The binder covered a stretch of β-strands, with flanking helices and loops, on a NifB/NifX family molybdenum-iron cluster-binding protein from Methanomicrobiaceae. This surface mixed acidic side chains and lysines with exposed hydrophobic residues.

Target sequence: MKIAVAKDENIVAEHFGHCHQYALFTVENNQIIEEKLLDAPEHAPGVIPKFLSENGANVVLAGGMGQGAISLFNEMGITVYLGVCGTIEEAIQKYIDGSLVSGQNVCDH

The starting binder was an antibody Fv: VH: EVQLVQSGGGLVQPGRSLRLSCTASGFTFSDYEMSWVRQAPGKGLEWVGFIRTKLVRYTTEYAASVKGRFTISRDDSKSIAYLQMNSLKTEDTAVYYCTRETDTKSYWGQGTLVTVSS VL: DVVMTQSPLSLPVTPGEPASISCRSSQSLVNNNGKTYLDWYLQKPGQSPQLLIYLASNRASGVPDRFSGSGSGTDFTLKISRVEAEDVGVYYCMQNLHNSRITFGPGTKVDIK

Numbering runs sequentially along each chain and follows no antibody convention. None of these binders was made or assayed, so all structures and binding effects are predictions. Each variant was built on, and compared with, the best design so far, called the incumbent.

## Variant 1: heavy D103N

Heavy D103N, in CDR-H3, increased predicted affinity and became the incumbent. The aspartate had made no steady contact, whereas the asparagine packed against target L38 and F51 and hydrogen-bonded to the backbone of target D39. A neutral amide probably suited this partly hydrophobic, partly acidic site better than a carboxylate. Elsewhere, heavy T102 settled against target D39, heavy R52 bonded to the target I33 backbone, and heavy E33 came close to the like-charged target E34.

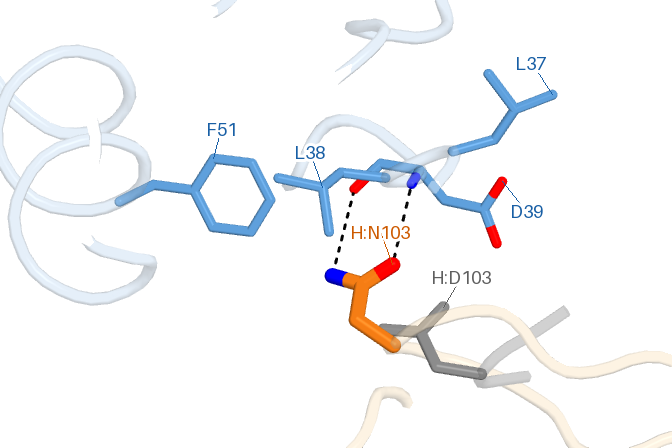
Heavy D103N near target L37, L38, D39 and F51, with the old side chain gray, the new one orange and target residues blue. Each close-up shows one of several predicted models, with close polar atoms joined by dashes; the text follows the consensus of the predictions, so the two can differ.

## Variant 2: heavy L55F, light Y54F

Together, heavy L55F and light Y54F were computed to be unfavorable. In CDR-H2, the leucine had rested on target F25 and E89, and the phenylalanine also reached E35, I88 and I92. The light framework tyrosine had grazed target F51 and N55, while its replacement made no steady contact. Broader packing did not bring a better outcome, though either mutation could have been responsible.

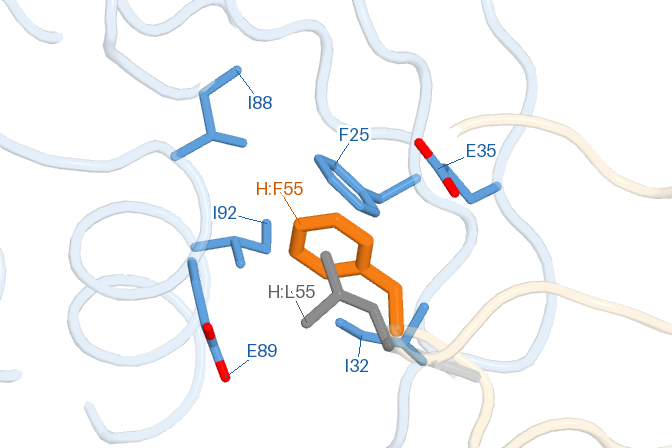
Heavy L55F among target F25, I32, E35, I88, E89 and I92.

## Variant 3: light N58R

Light N58R left predicted affinity about the same, and the incumbent stayed. This CDR-L2 asparagine had only brushed target E54, and the arginine formed no lasting contact despite its complementary charge. Light K35 lost its hydrogen bond to the target S53 backbone at no evident cost.

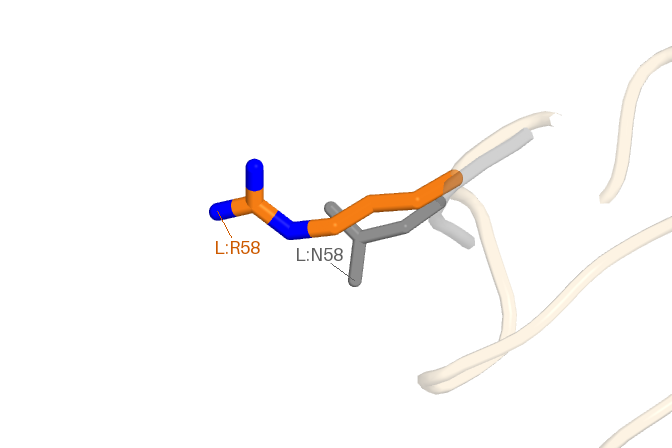
Light N58R, with the old binder overlaid on the new pose and no target residue near enough to draw.

## Variant 4: heavy Y32V, heavy R57I

Predicted affinity fell sharply with heavy Y32V and R57I. The CDR-H1 tyrosine had hydrogen-bonded to target Q21 and packed on L37, while the CDR-H2 arginine had lain against target Q31 and bonded to the I32 backbone. Neither new side chain could donate a hydrogen bond, but the variant could not be placed reliably on the target, so the cause remained uncertain.

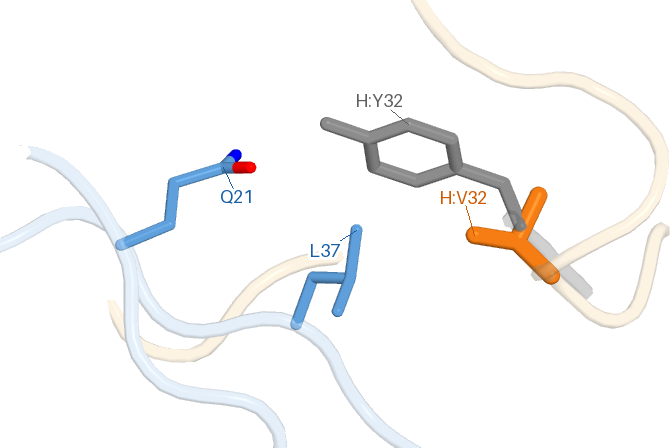
Heavy Y32V overlaid on the incumbent's pose, beside target Q21 and L37.

## Variant 5: heavy Y32R, heavy R52P, light H98R

The combination of heavy Y32R, heavy R52P and light H98R was predicted to destabilize the complex. Heavy R32 gave up the bond to target Q21 but kept the L37 packing, bonded to that residue's backbone and formed a salt bridge with target D39. Light R98, at a previously unengaged CDR-L3 position, paired with target E34 but sat near the like-charged K36. The proline in CDR-H2 lost the bond to the target I33 backbone, and heavy T104 lost its bond to D39. These losses may have outweighed the new salt bridges.

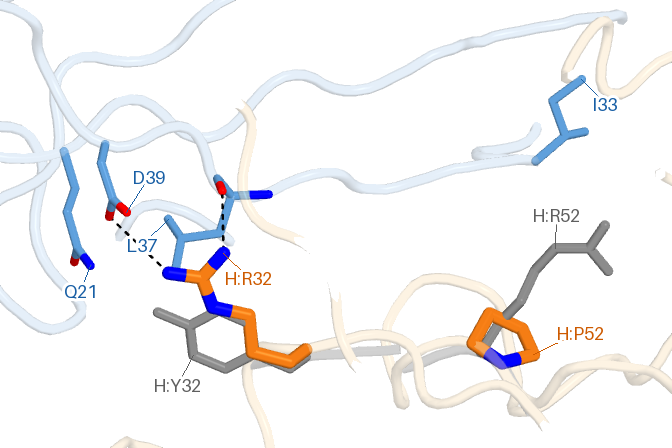
Heavy Y32R and R52P with target Q21, I33, L37 and D39.

## Variant 6: heavy Y32K

On its own, heavy Y32K was expected to hurt binding greatly. Lysine replaced the ring that had contacted target Q21 and L37 with a flexible, charged chain, which this site may have accommodated poorly. No trustworthy pose emerged to show why.

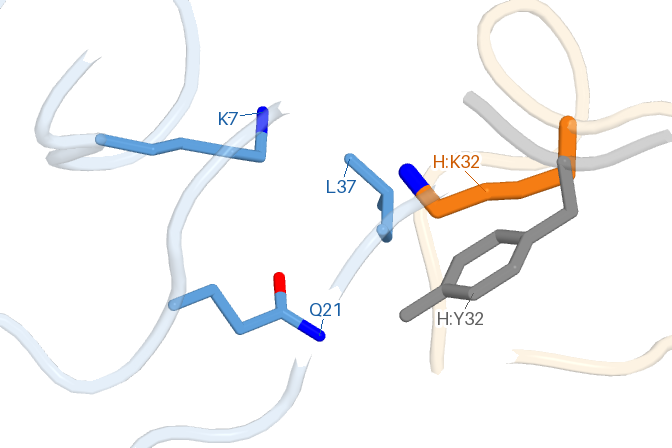
Heavy Y32K overlaid on the incumbent's pose, near target K7, Q21 and L37.

## Variant 7: heavy D31N

Predicted affinity decreased with heavy D31N in CDR-H1. The aspartate had formed a salt bridge with target K7 and packed on L37, whereas the asparagine only skimmed both. Since the two side chains are nearly the same size, the missing charge was the likely cause.

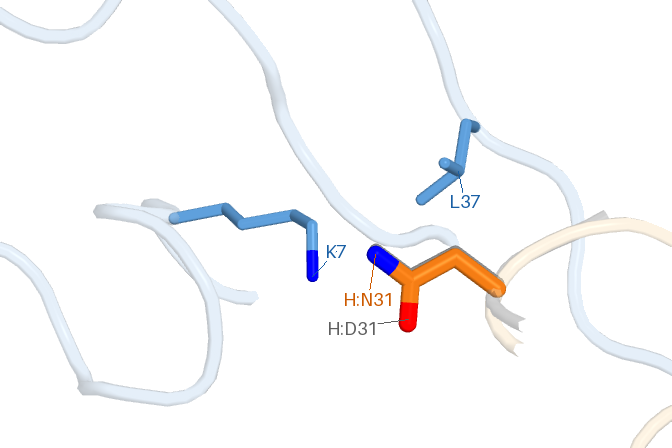
Heavy D31N beside target K7 and L37.

## Variant 8: light H98L

Light H98L was computed to be roughly neutral and was not kept. Neither histidine nor leucine held a steady contact, so the added hydrophobicity apparently found no partner. The bond from light K35 to the target S53 backbone again disappeared without a clear penalty.

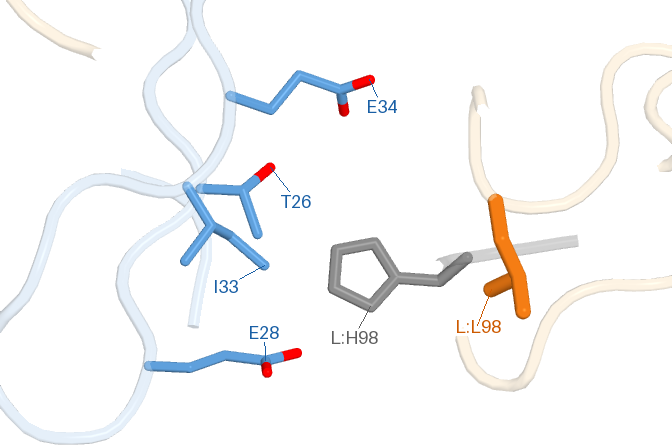
Light H98L with target T26, E28, I33 and E34.

## Variant 9: heavy D31E

With heavy D31E, predicted affinity barely moved, and the incumbent was retained. Glutamate preserved the salt bridge with target K7 but not the packing on L37. Alongside D31N, this suggested that negative charge mattered more here than side-chain length.

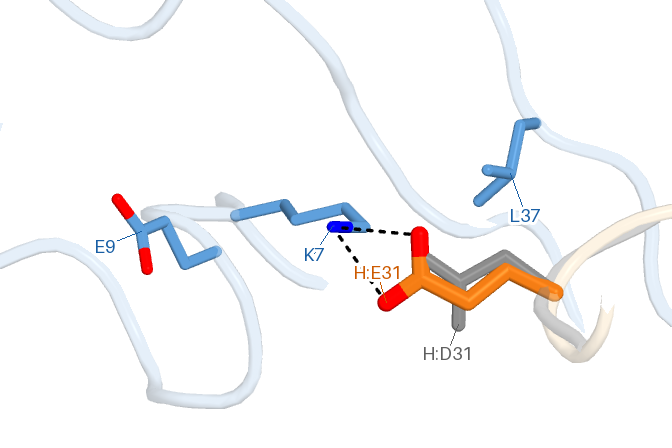
Heavy D31E near target K7, E9 and L37.

## Variant 10: heavy T104K, light N58K

Heavy T104K with light N58K was predicted to destabilize the complex severely, and no reliable pose was found. The CDR-H3 threonine had packed against and hydrogen-bonded to target D39, while the light asparagine had been marginal to target E54. Because arginine had been tolerated at light 58, T104K was the likelier culprit, although it was never tried alone.

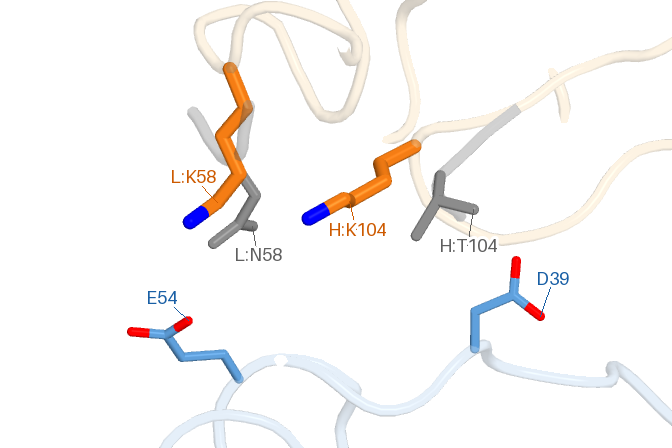
Heavy T104K and light N58K with target D39 and E54.

## Variant 11: light K35L, Y37E, N99L

Predicted affinity rose with light K35L, Y37E and N99L, and all three were carried forward. In CDR-L1, the lysine had bonded to the target S53 backbone and touched G56; the leucine instead lay across target E54, N55 and G56. Light Y37 had grazed target K2, and the glutamate made no steady contact. In CDR-L3, L99 packed on target I33, which the asparagine had scarcely reached. Better nonpolar packing was a plausible explanation, but no mutation was isolated.

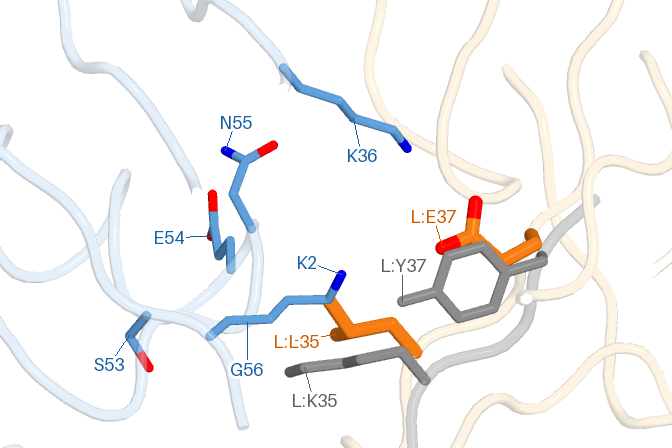
Light K35L and Y37E with target K2, K36, S53, E54, N55 and G56.

## Variant 12: heavy L55W, light N33D

Pairing heavy L55W with light N33D was computed to be highly unfavorable. Tryptophan extended beyond target F25 and E89 to I32, E35, I88 and I92. In CDR-L1, the aspartate exchanged a bond to the target G56 backbone for a salt bridge with K2. Meanwhile, heavy R52 lost its bond to target I33, and heavy V56 its packing on E35. The large ring may have displaced CDR-H2, though N33D could also have contributed.

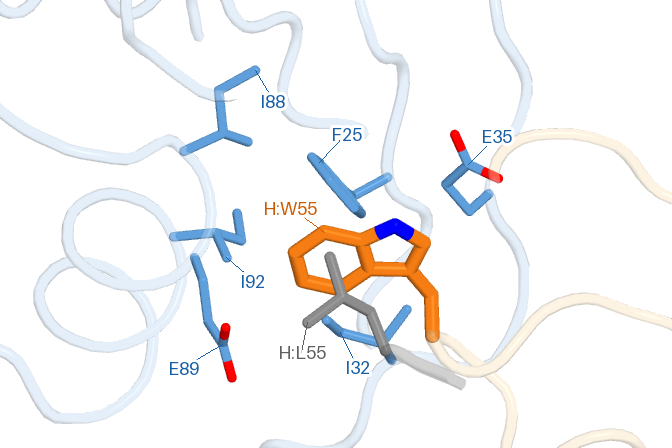
Heavy L55W among target F25, I32, E35, I88, E89 and I92.

## Variant 13: heavy Y32W, light N31S, light N58S

Heavy Y32W, light N31S and light N58S were together expected to hurt. Tryptophan kept the packing on target L37 without the hydrogen bond to Q21. The serines lost the asparagines' faint contacts, light 31 with target K2 and light 58 with target E54. The clearest change was at heavy 32, but its share of the effect was unknown.

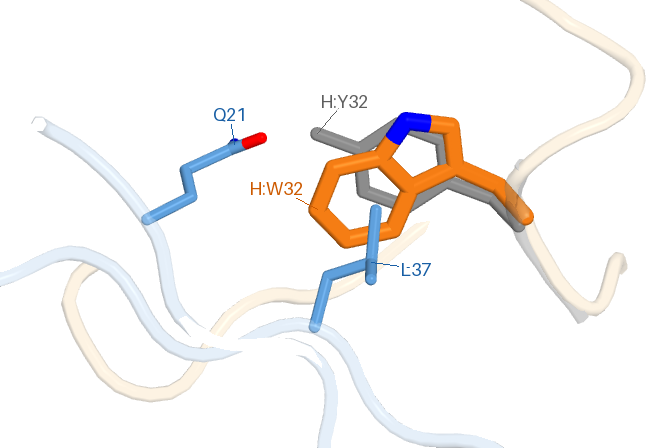
Heavy Y32W beside target Q21 and L37.

## Variant 14: heavy E33K

Heavy E33K, in CDR-H1, was predicted to stabilize the complex and became the incumbent. The glutamate had sat close to target E34, and lysine turned that like-charge encounter into a salt bridge. Heavy R52 also paired with E34, although heavy V56 lost its packing on target E35. Replacing repulsion with attraction most likely explained the gain.

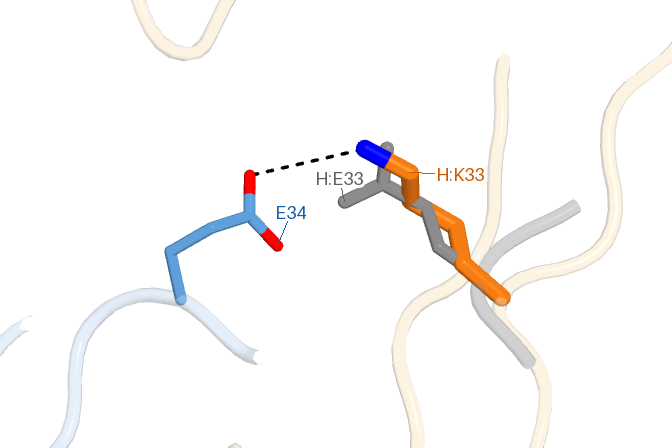
Heavy E33K facing target E34.

## Variant 15: heavy R57Y

Predicted affinity fell with heavy R57Y. Arginine had packed on target Q31 and bonded to the I32 backbone, while tyrosine made only glancing contact with I32. The rigid ring apparently could not match the arginine's flexible reach to the strand.

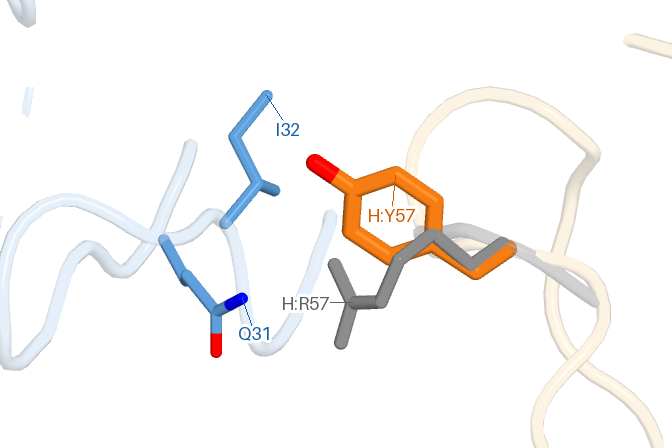
Heavy R57Y near target Q31 and I32.

## Variant 16: heavy Y32G, heavy L55I

Heavy Y32G with L55I was computed to be favorable, and both were kept. Glycine gave up the contacts with target Q21 and L37, while isoleucine retained target F25 and E89 and added I88. Nearby, heavy S30 gained a hydrogen bond to target N10, heavy D31 packed on target K7, and heavy K33 bonded to the target E35 backbone. Removing the side chain may have let CDR-H1 settle closer, although L55I could have supplied the gain. The tyrosine's contacts were evidently dispensable here, so their loss alone was a doubtful explanation for the earlier setbacks at heavy 32.

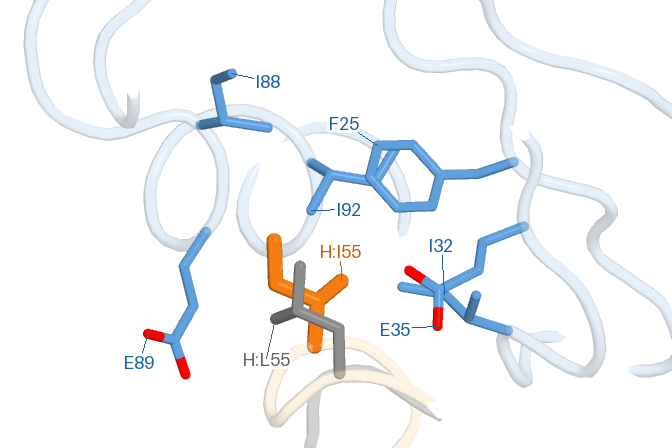
Heavy L55I among target F25, I32, E35, I88, E89 and I92.

## The resulting design and the target's preferences

Variant 16 was the best overall, with a confidently modelled interface and predicted affinity far above the start. It carried heavy Y32G, E33K, L55I and D103N, and light K35L, Y37E and N99L.

Its sequence was: VH: EVQLVQSGGGLVQPGRSLRLSCTASGFTFSDGKMSWVRQAPGKGLEWVGFIRTKIVRYTTEYAASVKGRFTISRDDSKSIAYLQMNSLKTEDTAVYYCTRETNTKSYWGQGTLVTVSS VL: DVVMTQSPLSLPVTPGEPASISCRSSQSLVNNNGLTELDWYLQKPGQSPQLLIYLASNRASGVPDRFSGSGSGTDFTLKISRVEAEDVGVYYCMQNLHLSRITFGPGTKVDIK

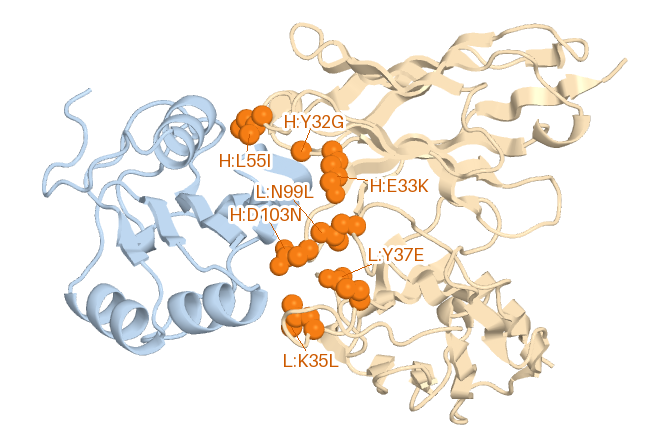
The whole complex, with the target pale blue, the binder pale orange and side chains that differ from the start shown as orange spheres.

The predictions favored charge matched to local partners: an acid at heavy 31 for target K7, and lysine at heavy 33, joined by heavy R52, for target E34. They favored a neutral amide at heavy 103 against target L37 to D39, and arginine at heavy 57 for the I32 backbone. Heavy T102, T104 and K105 also engaged target D39 in the best design.

With less certainty, since these mutations came in groups, they favored a medium aliphatic residue at heavy 55 against target F25, I88 and E89, glycine at heavy 32, and leucines at light 35 and 99. Light E37, introduced with those leucines, ultimately paired with target K36. Changes at light 58 or 98 alone offered nothing.

The predictions argued against lysine at heavy 32, a neutral amide at heavy 31, an acid at heavy 33 and tyrosine at heavy 57. Aromatic rings at heavy 55, proline at heavy 52 and lysine at heavy 104 appeared only in unfavorable combinations and warranted caution, even where a variant gained packing or salt bridges.